Engineer: The target is a 2Fe-2S ferredoxin from Nitriliruptoria, or possibly one domain of it: MTESNTHRVAGAASLAPGEVRLLELGGQRVCLARTDDDELFAVDDICSHEEESLSEGWLDGSCIECPAHNSVFDLRTGEALTLPATEPVRTYPVTTDGDDVLVTV

The starting design is a 79-residue minibinder: GRVIVYLPMKELAQRAIREFARIARARGEEMGYRAREVRLNGRVVYRVEAFLPRGLRAFLREFLENPELRRNVLRYEIQ

Backbone model:
């Protein structure tokens, strides 16, 4: 099943460089981040190692560090870059539309 | 607007992020945050900004009710 839902996040195009936000889209927790290079990324909020929130983590470049055990994830690909996490997190398409952000879950 | 706190250690800044998230969740509010290592009077410290539409003073007050964070916040601001 490849059907997905595109969610409009009102006003989120104003997310500042370096800003991270938790979104709840149709029951799915999504970590939305804008990097200092002005790129938007959306990934699963739940760390693949433990049920910890990546949106409560530390954004550095295009990577986010899980707050519990400091596993680092690449926001472009979802790849776990450091232990203890070994499995990627899912990434979601994200674009801007005027003042809003569209995230496809 | 923004509620801004400065912490002496990265681990405390991460706890501050979690506390901001807890307060926002309890209020049913979406909150963004930005965290940076910065220099304050030549000292490396950690600046955490919580982005909120309103209620900034009440939000900061609730944040500072956490004794560990209150004890360790070097400076706080509302913008």
């Amino acid at each position: 099943m490849t059907e997905s839902n595109t969610h409009r996040v009102a006003g989120a195009a104003s997310l500042a460089p370096g800003e991270v936000r938790l979104l709840e889209l149709g029951g799915q927790r999504v970590c939305l981040a804008r990097t200092d290079d002005d790129e938007l990324f959306a990934v699963d909020d739940i760390c693949s190692h433990e049920e910890e929130s990546l949106s409560e983590g530390w954004l550095d470049g295009s990577c986010i560090e899980c707050p519990a055990h400091n596993s680092v994830f690449d926001l472009r690909t979802g790849e776990a870059l450091t232990l203890p996490a070994t499995e990627p997190v899912r990434t979601y398409p994200v674009t801007t539309d005027g003042d809003d952000v569209l995230v496809t879950v | 607007g923004r509620v801004i706190v400065y912490l002496p250690m990265k681990e405390l800044a991460q706890r501050a992020i979690r506390e901001f998230a807890r307060i926002a969740r309890a209020r049913g509010e979406e909150m963004g945050y930005r965290a940076r290592e910065v220099r304050l009077n030549g000292r490396v410290v950690y600046r955490v900004e919580a982005f909120l539409p309103r209620g900034l003073r009440a939000f900061l007050r609730e944040f500072l009710e956490n004794p560990e964070l209150r004890r360790n916040v070097l400076r706080y601001e509302i913008q």

How does it sit on the target?

Analyst: All structures and outcomes here are computed predictions, not assay measurements. On the binder's first helix, K10 and A13 lie against target W58, and K10 forms a salt bridge with target E65. Binder I17, R18, A21 and R25 gather around target E56.

On the binder's second strand, Y33 pairs its backbone with target V20, while R34 and R36 hydrogen-bond to the backbone of target P17. Binder A35 and, on the third strand, Y46 also meet target W58, and binder F51 covers target A16 and E19.

Engineer: The starting design is our first template, the running best against which a round is judged. Binder E37, on the second strand, only grazes target W58. What does E37A do to the strength of the complex?

Analyst: Nothing notable is predicted, so the template stays. Alanine makes no steady target contact, and the glutamate probably contributes little.

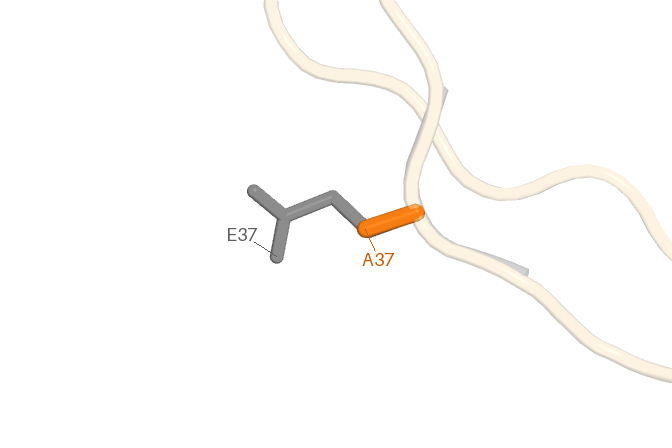
E37A, with no target residue near enough to draw; close-ups show the old side chain in gray, the new in orange and target residues in blue. Only one of the repeated predictions is pictured each time, with dashes for its possible hydrogen bonds; the text goes by what most predictions agree on, which may be fewer bonds.

Engineer: On the same strand, A35 rests against target W58. Could A35P weaken the interaction?

Analyst: Yes, it is predicted to weaken it greatly. Proline still meets target W58, so the contacts don't explain the loss. Its ring restricts the backbone and removes an amide hydrogen, which may suit this strand poorly.

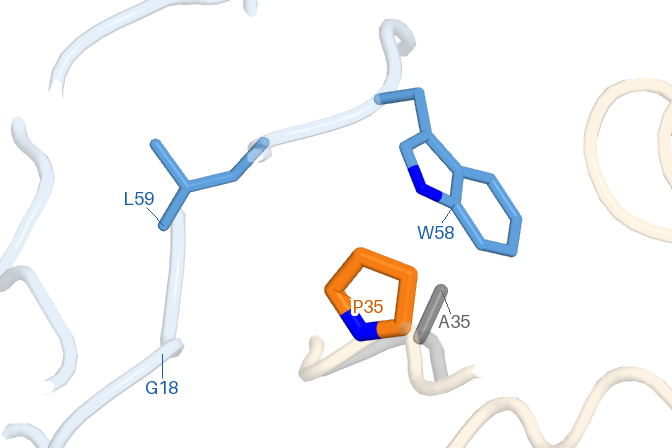
A35P beside target G18, W58 and L59.

Engineer: Binder R36 bonds to the backbone of target P17 and forms a salt bridge with target D36, while Y46 lies against target W58. Assume R36S and Y46H are introduced. Is binding predicted to drop?

Analyst: Yes, sharply, and the variant has no reliable placement on the target. Serine lacks arginine's reach and charge, and histidine offers a smaller, more polar ring. Either mutation could be responsible.

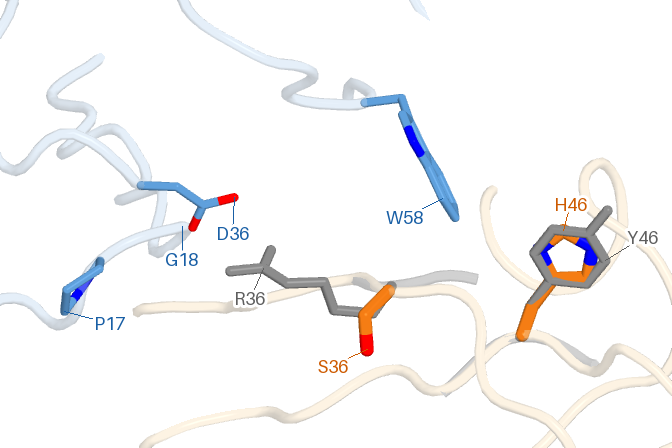
R36S and Y46H overlaid on the template's pose, with target P17, D36 and W58.

Engineer: Binder R18 forms salt bridges with target E52 and E56 and touches P67. Besides its backbone pairing, binder Y33 contacts target V20, S55 and E56 and hydrogen-bonds to the backbone of S55 and G57. Does the variant with R18N and Y33F lose affinity?

Analyst: Yes, much of the predicted affinity is lost, and how it would dock is uncertain. Removing a positive charge beside two glutamates may matter, but the two mutations can't be separated.

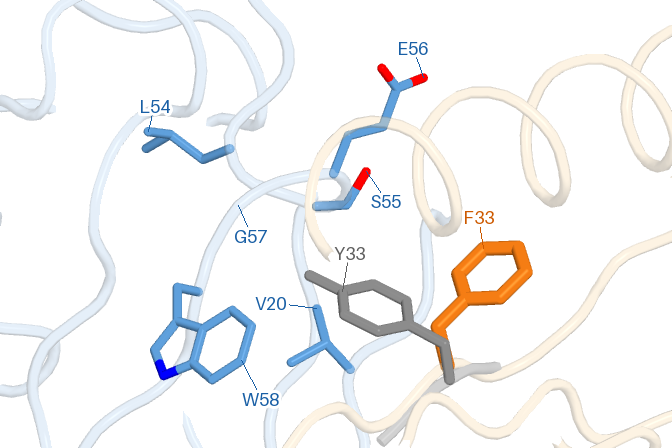
Y33F overlaid on the template's pose, with target V20, S55, E56 and G57.

Engineer: The next round pairs R18L, at that same arginine, with M31L, in a binder loop that brushes target V20, R21 and L22. How does binding shift, if at all?

Analyst: Predicted binding shifts far downward, with no dependable pose. Leucine can't pair with acidic side chains, which fits a cost for losing the charge, though the loop mutation may contribute.

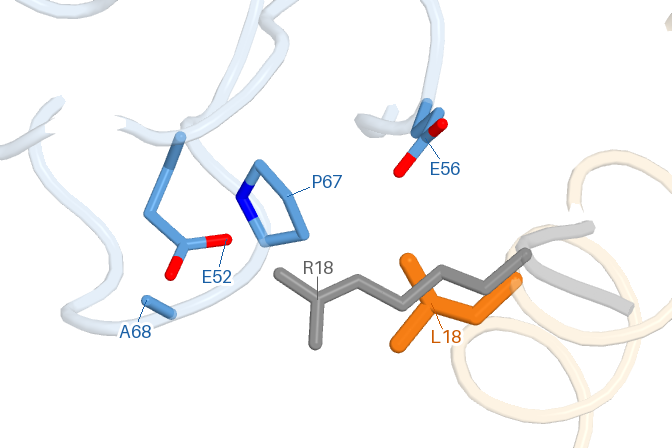
R18L near target E52, E56 and P67.

Engineer: Binder R34 bonds to the backbone of target P17 and lies against G18, while its neighbour A35 meets target W58. What do R34Y and A35V do to the strength of the complex?

Analyst: They are predicted to weaken it severely, leaving the arrangement unresolved. Tyrosine may fail to replace the hydrogen bond, or valine may crowd the tryptophan. Both replacements of A35 so far add bulk, so space there could be tight.

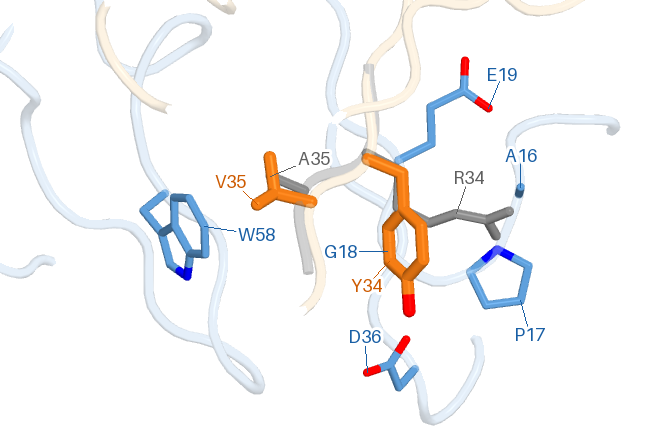
R34Y and A35V overlaid on the template's pose, with target P17, G18 and W58.

Engineer: R34G removes that same side chain from target P17 and G18, and E37Q neutralizes the glutamate skimming target W58. Could they weaken the interaction?

Analyst: Yes, a large loss is expected, and no trustworthy pose emerges. Since E37A is tolerated, R34G is the likelier cause: glycine gives up the arginine's contacts and may loosen the strand.

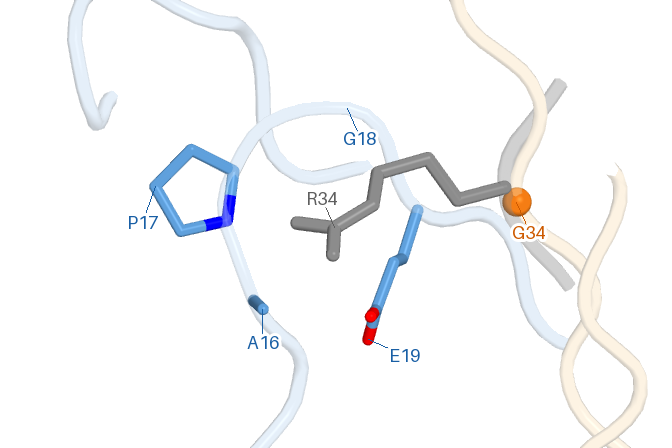
R34G beside target A16, P17, G18 and E19.

Engineer: Assume R18G and R36Y are introduced, replacing the arginine paired with target E52 and E56 and the one paired with target D36. Is binding predicted to drop?

Analyst: Yes, steeply, and the binder can't be placed with confidence. It loses two positive charges facing acidic residues, and glycine may destabilize the helix. Each mutation's share is unknown.

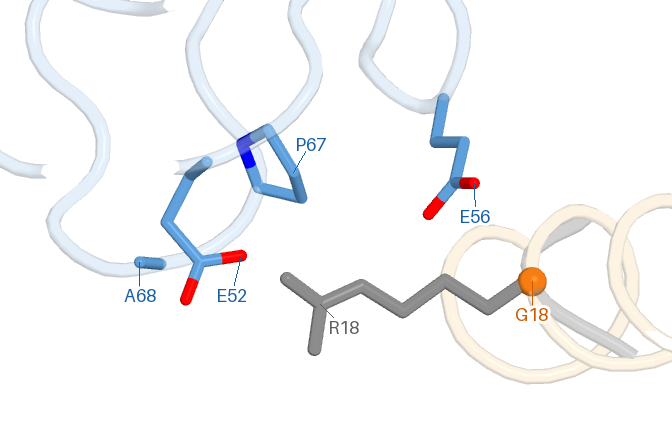
R18G overlaid on the template's pose, with target E52, E56 and P67.

Engineer: On the first helix, E11 has no steady target contact, and Q14 only brushes target W58, E65, P67 and N70. Does the variant with E11R and Q14Y lose affinity?

Analyst: No, it gains predicted affinity and becomes the template. Y14 settles against target G57, W58 and P67 and hydrogen-bonds to E65, while binder R18 stops packing against target E56 and P67. R11 makes no steady contact. The tyrosine ring plausibly fills an underused patch, but E11R could also help through its charge near an acidic target.

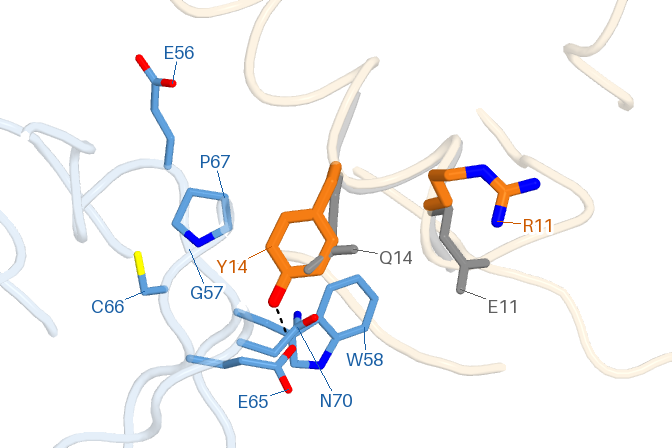
Q14Y and E11R, with target G57, W58, E65 and P67.

Engineer: In this template, R25 on the helix forms a salt bridge with target E56, and R36 still holds target P17 and D36. How does binding shift with R25Y and R36I?

Analyst: Far downward in the prediction, with no clear docking arrangement. Neither new side chain can form a salt bridge, so losing one or both charge pairs is a likely cause.

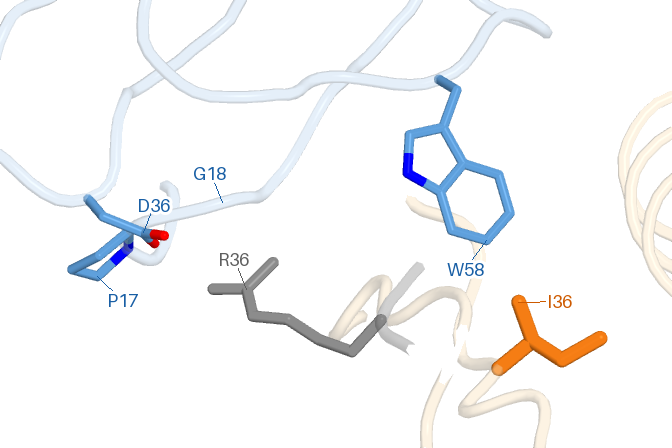
R36I overlaid on the template's pose, with target P17 and D36.

Engineer: Binder Y14 now engages target G57, W58, E65 and P67, and binder F51 covers target A16 and E19. What do Y14M and F51M do to the strength of the complex?

Analyst: They weaken the modelled complex greatly. M14 touches target W58 and E65 but loses G57, P67 and the hydrogen bond. M51 keeps only target E19, and binder R18 returns to target P67. Flexible methionines probably cover these surfaces less well than flat rings, though neither mutation is isolated.

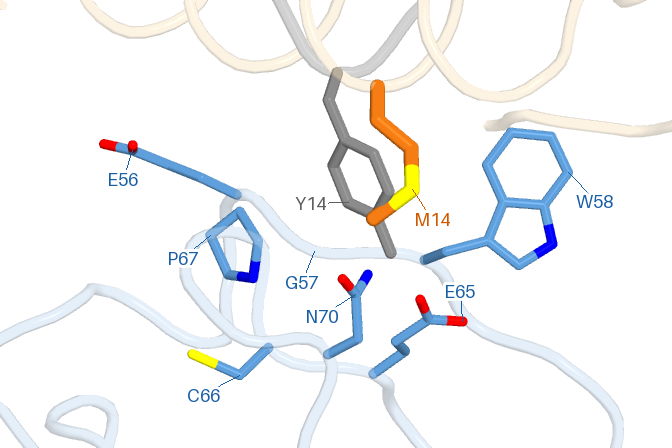
Y14M among target G57, W58, E65 and P67.

Engineer: Y14L replaces that tyrosine again, and I17V shortens a helix residue resting on target E56. Could they weaken the interaction?

Analyst: Yes, the predicted weakening is large. L14 keeps target G57 and W58 but lacks the P67 contact and the bond to E65. V17 still meets target E56, while binder A13 loses target W58. This again suggests a ring suits position 14, although I17V may share the blame.

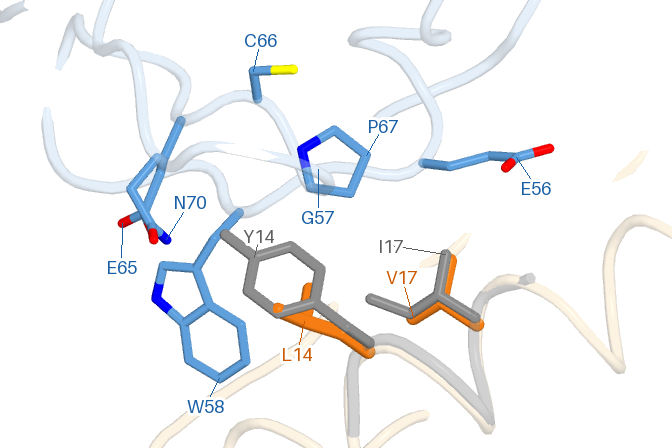
Y14L and I17V, with target E56, G57, W58 and P67.

Engineer: Loop residue M31 lightly touches target V20, R21 and L22. Assume M31V is introduced alone. Is binding predicted to drop?

Analyst: No, it's predicted to rise, and M31V joins the template. V31 only grazes target R21, and binder R18 loses its salt bridge with target E56, so the contacts don't explain the gain. A branched valine might steady the approach to the second strand.

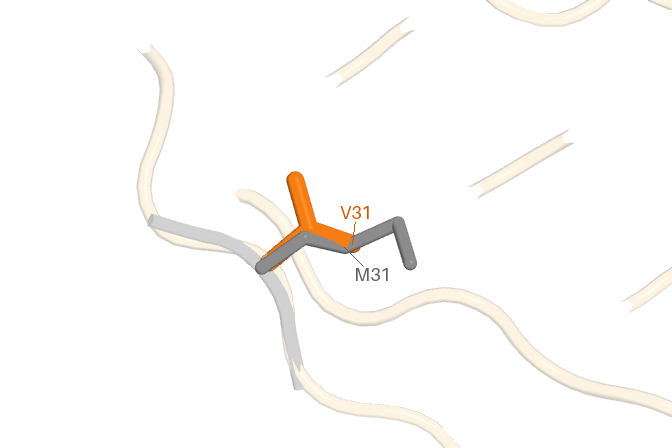
M31V, with no target residue close enough to draw.

Engineer: Binder R25 still pairs with target E56, and binder R36 with target D36. Does the variant with R25Y and R36T lose affinity?

Analyst: Yes, computed affinity falls heavily, and the pose is uncertain. Polar threonine, like isoleucine, fares badly alongside R25Y. That suggests at least one of these arginines matters, without showing which.

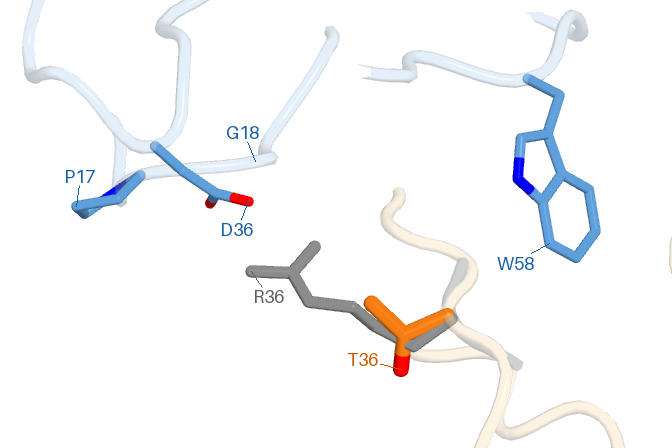
R36T overlaid on the template's pose, with target P17 and D36.

Engineer: Y14F removes the hydroxyl from the tyrosine that bonds to target E65. Y33K replaces a strand residue whose only steady contact is now its backbone bond with target V20. How does binding shift with both?

Analyst: Predicted binding hardly shifts, so neither is carried forward from this round. F14 lies against target G57, W58, E65 and P67. K33 keeps the bond to target V20 and adds one to the backbone of S55. Binder R18 regains its salt bridge with target E56, and binder E30 reaches target L22 but nears the like-charged E24. The ring at 14 seems more important than its hydroxyl, though opposing effects could cancel.

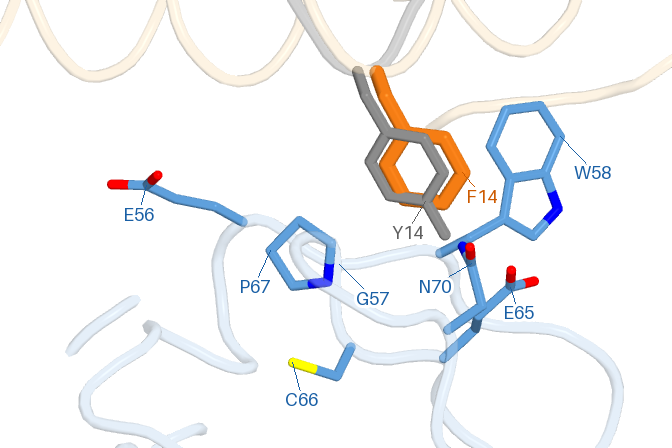
Y14F among target G57, W58, E65 and P67.

Engineer: Now Y33K, at that residue paired with target V20, comes with L52V, at a third-strand position without steady target contact. What do they do to the strength of the complex?

Analyst: They are predicted to strengthen it, and both enter the template. K33 keeps the backbone bond, V52 makes no steady contact, and binder E30 gains contact with target L22. Lysine may suit the acidic surroundings and valine may favor the strand, but neither can be credited alone.

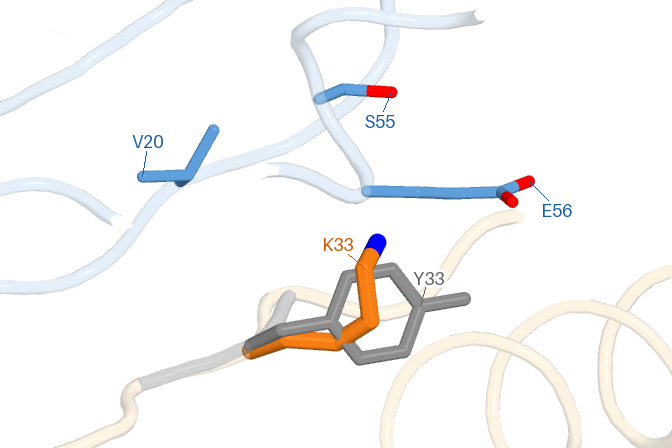
Y33K beside target V20, S55 and E56.

Engineer: Which design is best overall?

Analyst: The one carrying E11R, Q14Y, M31V, Y33K and L52V: GRVIVYLPMKRLAYRAIREFARIARARGEEVGKRAREVRLNGRVVYRVEAFVPRGLRAFLREFLENPELRRNVLRYEIQ

It is predicted to bind far better than the start, and its interface is modelled with confidence.

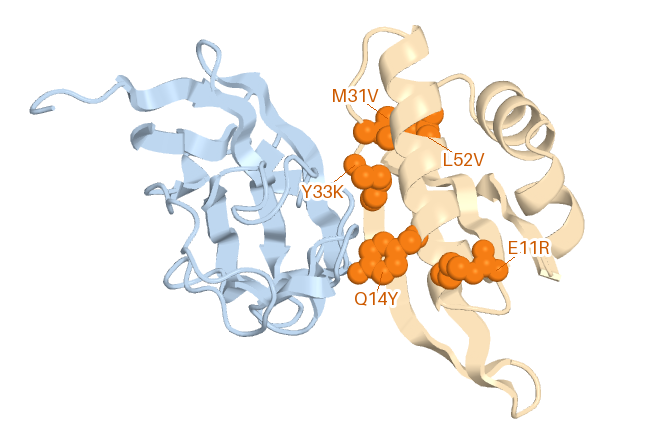
The final complex, with the target pale blue, the binder pale orange and side chains that differ from the start as orange spheres.

Engineer: What does this target want from a binder?

Analyst: The predictions favor surrounding target W58 with binder K10, A13, A35, Y46 and an aromatic ring at 14, with K10 and Y14 also bonding to target E65. They favor keeping I17, A21 and a positive R25 against target E56, arginines at 34 and 36 for target P17 and D36, and the F51 ring over target A16 and E19. Binder position 33 supplies backbone pairing with target V20 and accepts lysine, and valine is preferred over methionine at 31.

They argue against proline at 35 and, from paired mutations only, against methionine or leucine at 14 and against removing the arginines at 25, 34 or 36. Replacing R18 also accompanies large predicted losses in the starting design, although it makes no steady contact in the final one.